# Mutating a nanobody against Suillus thioredoxin

The target is thioredoxin from Suillus: MVAEISTAAQLKELTTDASKLTVIDFTASWCPPCQAIKPVFEGLANDNANVNFVKVDLSEGTNELATMYSVTAMPTFIFLVGAEEVHRIRGANPAGLKSAIAQHAKPASSA

The starting nanobody, numbered sequentially rather than by an antibody scheme: QVQLVESGGGSAQPGGSLRLSCAVSGSISNIPNLGWFRQAPGKQRELVARIFVYDGSTNYADSVKGRFTISRDNGWNTVYLQSNSLKPEDSAVYYCNVVIYRPSENIDEMYWGQGTQVTVSS

This is the structural model for those sequences.
Amino acid sequence: MVAEISTAAQLKELTTDASKLTVIDFTASWCPPCQAIKPVFEGLANDNANVNFVKVDLSEGTNELATMYSVTAMPTFIFLVGAEEVHRIRGANPAGLKSAIAQHAKPASSA
Amino acid sequence: QVQLVESGGGSAQPGGSLRLSCAVSGSISNIPNLGWFRQAPGKQRELVARIFVYDGSTNYADSVKGRFTISRDNGWNTVYLQSNSLKPEDSAVYYCNVVIYRPSENIDEMYWGQGTQVTVSS
Repeated sequence: MVAEISTAAQLKELTTDASKLTVIDFTASWCPPCQAIKPVFEGLANDNANVNFVKVDLSEGTNELATMYSVTAMPTFIFLVGAEEVHRIRGANPAGLKSAIAQHAKPASSA
Repeated sequence: QVQLVESGGGSAQPGGSLRLSCAVSGSISNIPNLGWFRQAPGKQRELVARIFVYDGSTNYADSVKGRFTISRDNGWNTVYLQSNSLKPEDSAVYYCNVVIYRPSENIDEMYWGQGTQVTVSS
């Protein structure tokens, strides 16, 4: 359930609900830590149907989304609630990824 | 600390050649790949050529295949782009890109030079 996006317009459609969490995986096919965490990210997508999980593929180089979020390392995970970045993770950190999703996918419990 | 300095840009006539160089300095222990990208005004930065360290394989943009050649020295201190049969559409700022694997953070970190201008007269 991990769709690929490449444009700001595609991301905007995912972030219209101000309460919805979107997690963006900036990744590349030549990036071994990206490939190693891929099954974890996909598993989290399957387990969290209320969260938008998307990827941005930088295998052929950078794009407007990578520029927009100043992504300089891979994998990088950007966490948006609505359109607002609330968290990011640089690197293949499965425990951190699981924790951040649990924290930000529950807006009422974070109060 | 990693620094990238491009050189060899400038003006060329159509059909001419330029050799771009990128000097890589600092602590460079794990480089999975490195290459050249370019950006023309009003366009996104695009891959020109990439070389993968472990198997020596290369990847070229279709628009430069047969005309451009990426190479590097054995110490990975310098990467080159030999740009032959230049066309006006090759005019752009050319950027060196080096990827460095950081084991402690388990990431691939991307480094970019400041760019060198290539201008091919029309």

All structures and binding outcomes here were computed, not measured.

## Round 1: aspartate 108 to leucine

Changing aspartate 108 to leucine in the binder's CDR3 increased predicted affinity. Asp108 had rested against the target's Trp30, Cys31 and Pro33, with a backbone hydrogen bond to Met74. Leucine kept all but the Pro33 contact, while the binder's Met110 gained target Val71 and Ala73. This largely nonpolar patch probably suits an uncharged side chain, since burying a carboxylate means stripping away its water. The mutant became the working design.

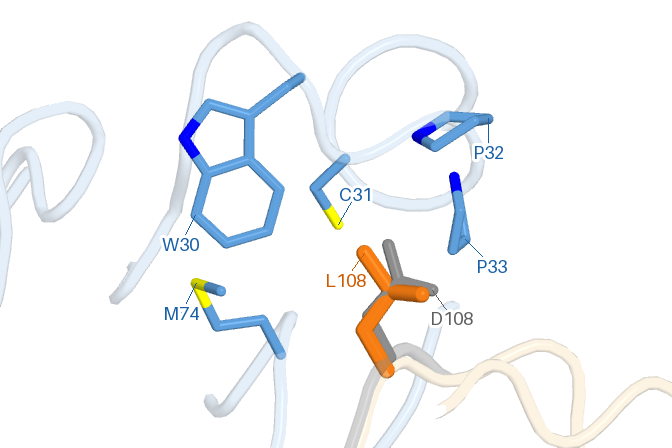
Aspartate 108 to leucine near target Trp30, Cys31 and Met74, with the old side chain gray, the new one orange and target residues blue. Here and below, any dashes link polar atoms that lie close in one sampled model; the text counts only contacts that most of the models share.

## Round 2: arginine 50 to serine, asparagine 106 to aspartate, isoleucine 107 to leucine

Together, these mutations made a poorer predicted binder. In CDR2, Ser50 lost the hydrogen bond that arginine had made to the target's Ser59 backbone. In CDR3, Asp106 traded target Pro33 for a backbone bond with Ala92, and Leu107 added Ala73 to its contacts with Arg90 and Gly91. Losing arginine's reach may have mattered, but no mutation was tested separately.

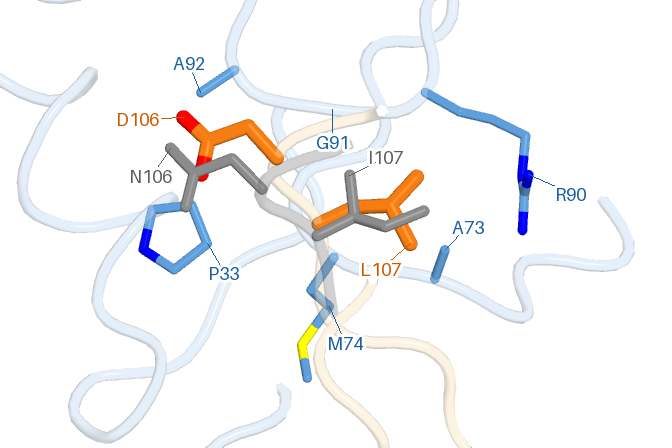
Isoleucine 107 to leucine and asparagine 106 to aspartate, near target Ala73, Arg90 and Ala92.

## Round 3: isoleucine 107 to aspartate

Predicted affinity decreased with aspartate at binder position 107. Isoleucine had lain against the target's Arg90 and Gly91, and aspartate held only Gly91. No salt bridge to Arg90 took the place of the lost packing, which suggests that nonpolar bulk serves better here than a short acid.

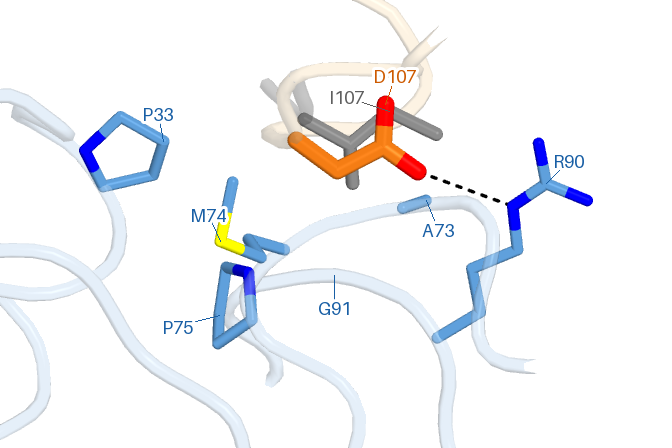
Isoleucine 107 to aspartate, beside target Arg90 and Gly91.

## Round 4: phenylalanine 52 to valine

Valine at position 52 in CDR2 was predicted to destabilize the complex severely. The binder's phenylalanine had leaned on target Trp30, whereas valine made no lasting contact. It is hydrophobic too, but apparently too short to reach the indole ring.

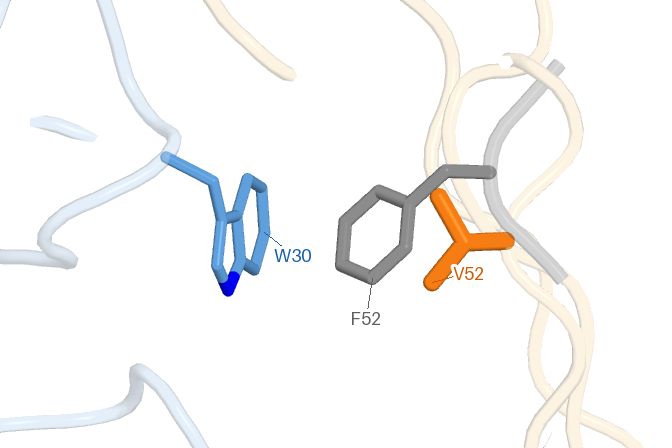
Phenylalanine 52 to valine, beside target Trp30.

## Round 5: phenylalanine 52 to tryptophan

Tryptophan at the same position left predicted affinity about level. Like phenylalanine, it met the target's Trp30. An aromatic ring that reaches this residue seems to be enough, with no reward for extra size, so Phe52 stayed.

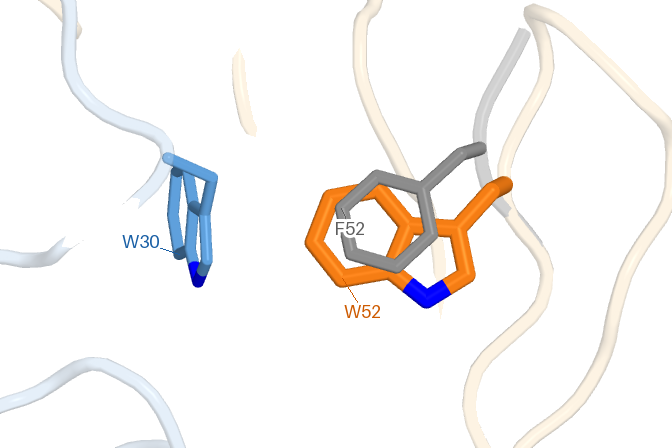
Phenylalanine 52 to tryptophan, beside target Trp30.

## Round 6: asparagine 33 to isoleucine, phenylalanine 52 to tyrosine, tyrosine 101 to threonine

This trio gave a much poorer predicted binder. In CDR1, Ile33 settled against target Trp30, which asparagine had only grazed, and Tyr52 kept its own contact with that ring. Binder position 101 had no steady partner before or after. Elsewhere, the binder's Trp112 lost target Thr62, and CDR3 exchanged Pro33 for Ala92 and Ala73. These shifts do not explain so large a drop.

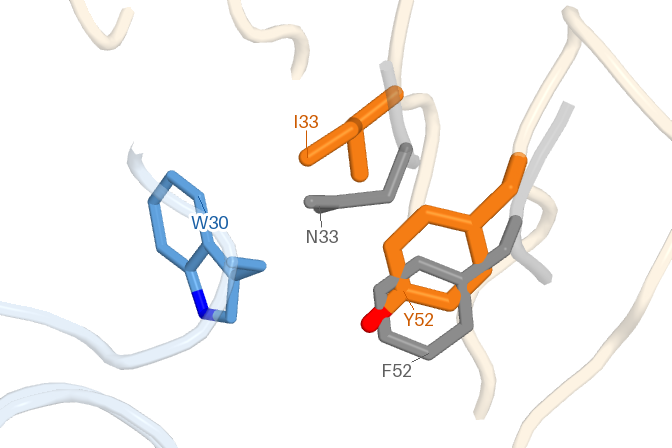
Phenylalanine 52 to tyrosine and asparagine 33 to isoleucine, around target Trp30.

## Round 7: leucine 108 to tyrosine

Tyrosine at binder position 108 was predicted to be harmless, though no improvement. It retained leucine's contacts and extended to the target's Pro32 and Pro33, but the binder's Met110 let go of Val71 and Ala73. The gains and losses may have cancelled, and Leu108 was kept.

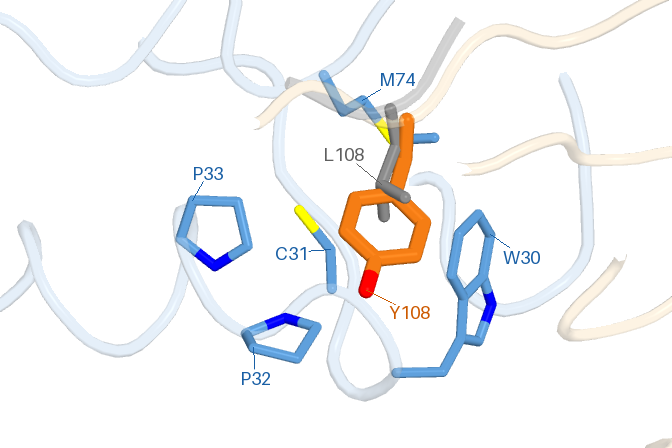
Leucine 108 to tyrosine, near target Trp30, Cys31, Pro32 and Pro33.

## Round 8: asparagine 106 to threonine, isoleucine 107 to glutamate, leucine 108 to tyrosine

Predicted affinity decreased sharply with these neighboring CDR3 mutations. The complex could not be modelled reliably, leaving the fate of the old contacts with target Pro33, Arg90 and Trp30 unknown. Tyr108 had been tolerated alone, so suspicion falls on the other two or on the combination. An acid at 107 would echo round 3.

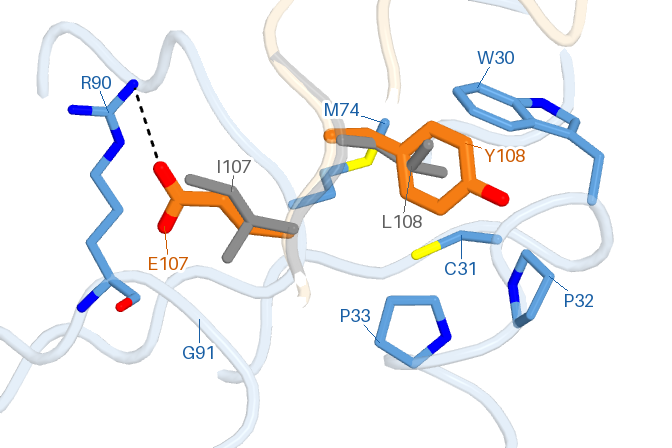
Leucine 108 to tyrosine and isoleucine 107 to glutamate, with target Trp30, Met74 and Arg90.

## Round 9: methionine 110 to threonine

Threonine at position 110 in CDR3 was predicted to be very harmful. The binder's methionine had stretched along the target's Val71, Thr72, Ala73 and Met74, hydrogen bonding backbone to backbone with Thr72. The mutant yielded no trustworthy arrangement, but a short, polar side chain probably cannot cover that stretch.

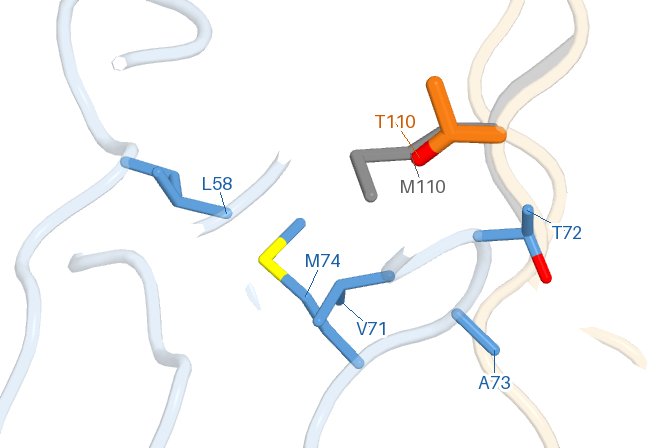
Methionine 110 to threonine, laid onto the earlier design's pose beside target Val71, Thr72, Ala73 and Met74.

## Round 10: arginine 50 to histidine, asparagine 106 to arginine, leucine 108 to tyrosine

The result was a far poorer predicted binder, with no dependable placement on the target. Histidine may be too short for Arg50's bond to target Ser59, and arginine puts bulk and charge where Asn106 had touched target Pro33. Either seems a likelier cause than the previously tolerated Tyr108.

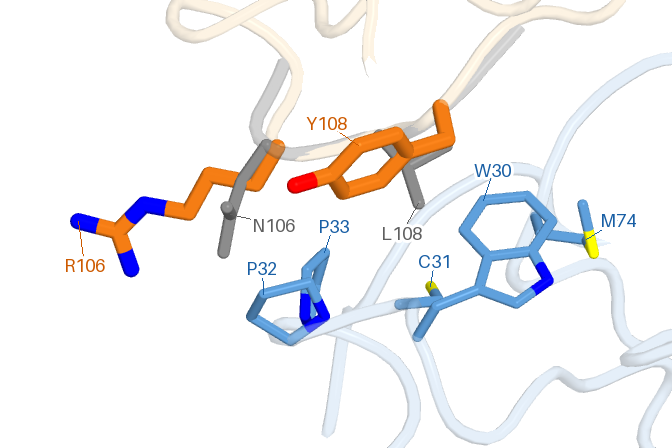
Leucine 108 to tyrosine and asparagine 106 to arginine, with target Trp30, Pro32 and Pro33.

## Round 11: arginine 50 to threonine, phenylalanine 52 to tyrosine, isoleucine 107 to lysine

These mutations were predicted to destabilize the complex greatly, and its geometry was uncertain. They altered the binder's partners for target Ser59, Trp30 and Arg90 at once. Lysine could be repelled by Arg90, and threonine lacks arginine's length, but the effects cannot be separated.

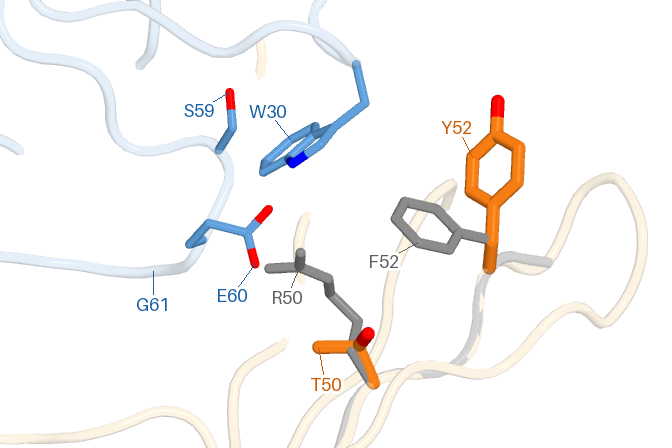
Phenylalanine 52 to tyrosine and arginine 50 to threonine, laid onto the earlier design's pose near target Trp30 and Ser59.

## Round 12: asparagine 106 to alanine

Alanine at binder position 106 was predicted to stabilize the complex. Asparagine had touched target Pro33, while alanine sat against Ala92 and formed a backbone hydrogen bond with it. The binder's Tyr101 also gained target Pro32, and Ile107 gained Ala73. The Ala92 bond had appeared in poorer variants too, so the benefit may lie in making it with a small, nonpolar residue. Ala106 joined Leu108 in the working design.

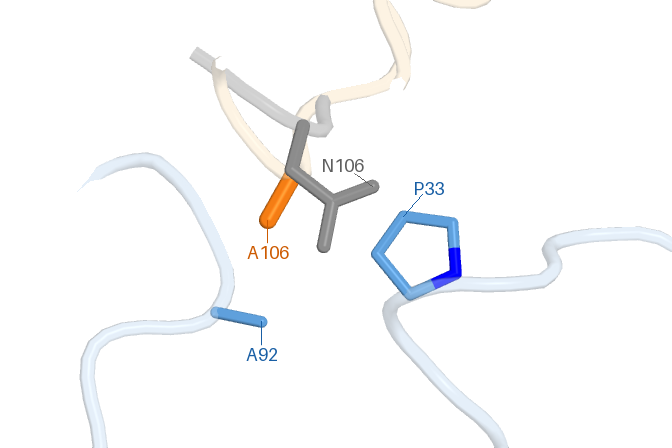
Asparagine 106 to alanine, with target Pro33 and Ala92.

## Round 13: asparagine 33 to glycine, valine 99 to threonine, alanine 106 to aspartate

Predicted affinity decreased steeply for this combination. The binder's Gly33 gave up a marginal contact with target Trp30, while Thr99 still touched that ring and Asp106 still bonded to Ala92. Framework residues Phe37 and Arg45 lost target Thr62, and Gln44 lost a hydrogen bond to Glu64. Added polarity at nonpolar contacts, or a looser CDR1, could be responsible.

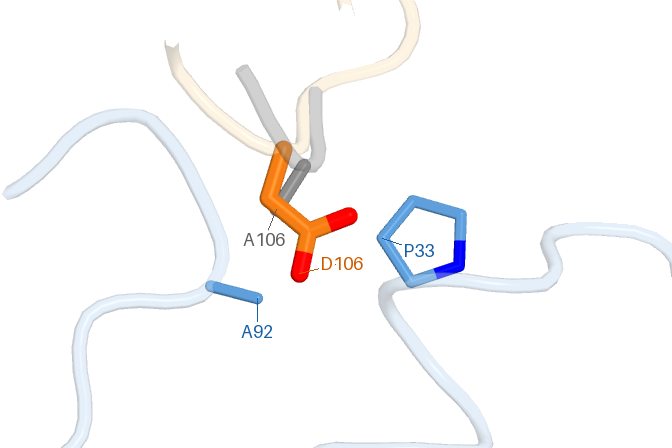
Alanine 106 to aspartate, with target Pro33 and Ala92.

## Round 14: methionine 110 to phenylalanine

Phenylalanine at binder position 110 made little difference to predicted affinity. It kept the backbone bond to target Thr72 and covered Thr72, Ala73 and Met74, missing only Val71. Set against threonine's result, this suggests that the site wants a large hydrophobic side chain. Met110 remained.

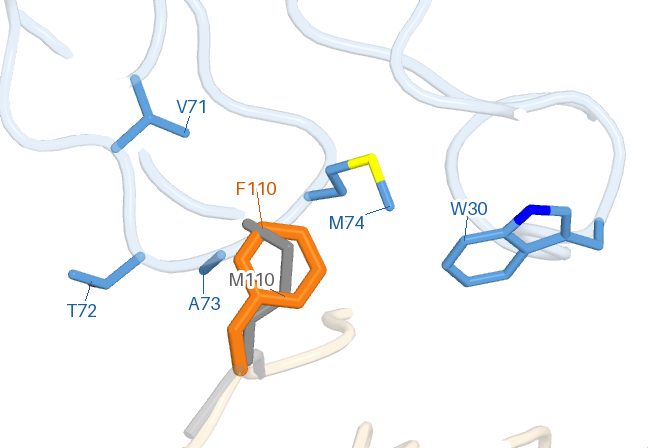
Methionine 110 to phenylalanine, beside target Val71, Thr72, Ala73 and Met74.

## Round 15: proline 32 to phenylalanine, asparagine 33 to valine, valine 99 to isoleucine

As a group, these mutations were predicted to be helpful. In CDR1, the binder's Pro32 had lacked a steady partner, but phenylalanine reached the target's own Pro32. Val33 pressed on target Trp30, which asparagine had merely brushed, and Ile99 in CDR3 maintained valine's contact with that ring. More nonpolar cover here plausibly helped, although no single mutation can take the credit. All three entered the working design.

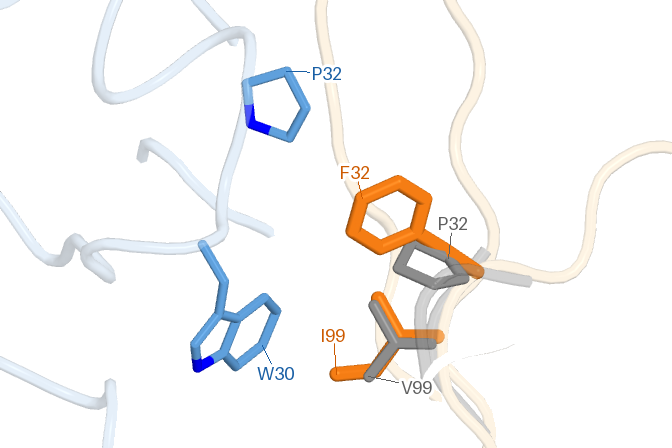
Valine 99 to isoleucine and binder proline 32 to phenylalanine, with target Trp30 and Pro32.

## Round 16: methionine 110 to phenylalanine

Repeated on the new working design, this mutation again gave a comparable predicted binder. The ring exchanged target Val71 for Leu58 and preserved methionine's other contacts, including the backbone bond to Thr72. It looked like an even trade of nonpolar partners, and methionine stayed.

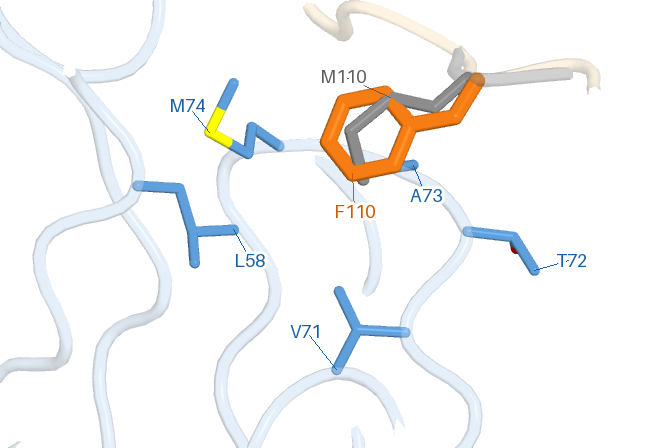
Methionine 110 to phenylalanine, with target Leu58, Val71, Thr72 and Met74.

## Round 17: isoleucine 99 to leucine

Predicted affinity held roughly steady with leucine at binder position 99. Both isomers touched target Trp30, though the binder's Leu108 lost Pro33 in the mutant. The exact branching seems to matter little, and Ile99 was retained.

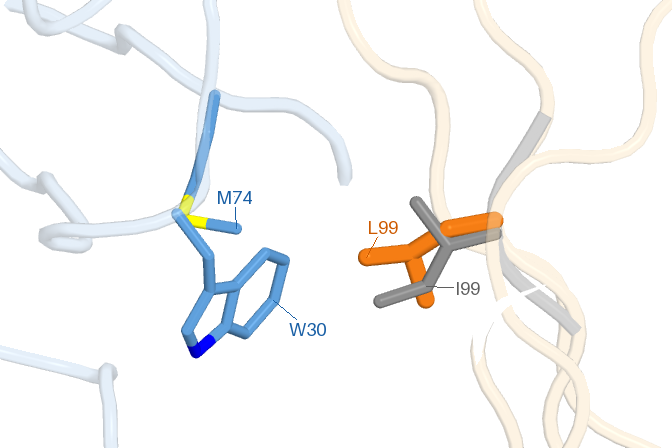
Isoleucine 99 to leucine, with target Trp30 and Met74.

## Round 18: glutamate 105 to arginine

Reversing this CDR3 charge was predicted to be neutral. Glutamate had only skimmed target Gly91, and arginine skimmed Gly91 and Ala92, as befits a peripheral position. The binder's Glu109 lost its salt bridge to target Arg90 without evident cost. The mutation was not kept.

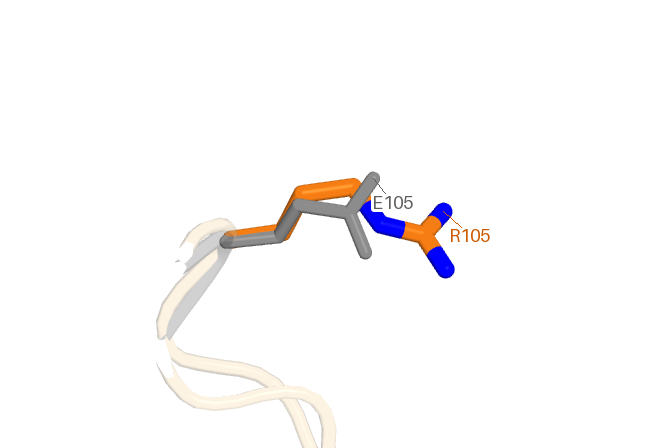
Glutamate 105 to arginine, with no target residue close enough to be drawn.

## The resulting design

The best design came from round 15 and carried Phe32, Val33, Ile99, Ala106 and Leu108. It was a far better predicted binder than the starting nanobody, with a confidently modelled interface.

Its sequence: QVQLVESGGGSAQPGGSLRLSCAVSGSISNIFVLGWFRQAPGKQRELVARIFVYDGSTNYADSVKGRFTISRDNGWNTVYLQSNSLKPEDSAVYYCNVIIYRPSEAILEMYWGQGTQVTVSS

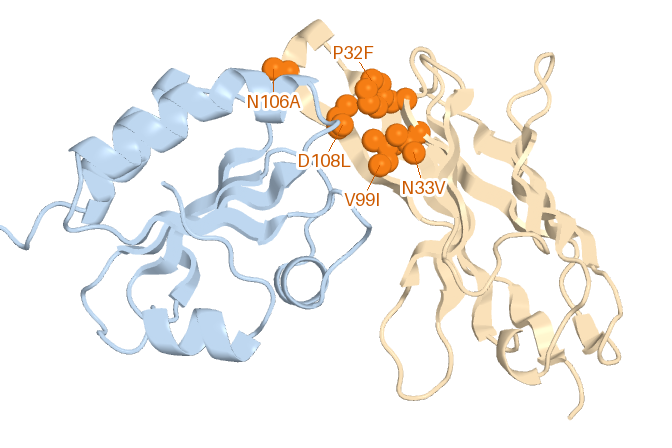
The whole final complex, with the target pale blue, the binder pale orange and side chains that differ from the start as orange spheres.

## What this target wants

The predictions favor nonpolar cover around the target's Trp30 and nearby prolines. That means an aromatic ring at binder position 52, and leucine or tyrosine at 108. Phe32, Val33 and Ile99 helped as a set, and leucine served equally at 99.

Along CDR3, they favor backbone hydrogen bonds from binder positions 106, 108 and 110 to target Ala92, Met74 and Thr72, respectively. The preferred side chains are a small alanine at 106, isoleucine at 107 against target Arg90 and Gly91, and methionine or phenylalanine at 110. Arg50, which bonds to the target's Ser59 backbone, seems worth keeping, although it was only ever replaced alongside other mutations.

The clearest things to avoid are short side chains at 52 or 110, and aspartate at 107 or 108. Reversing the charge at 105 brought nothing, and overall the predictions rewarded close nonpolar fit more than added charge.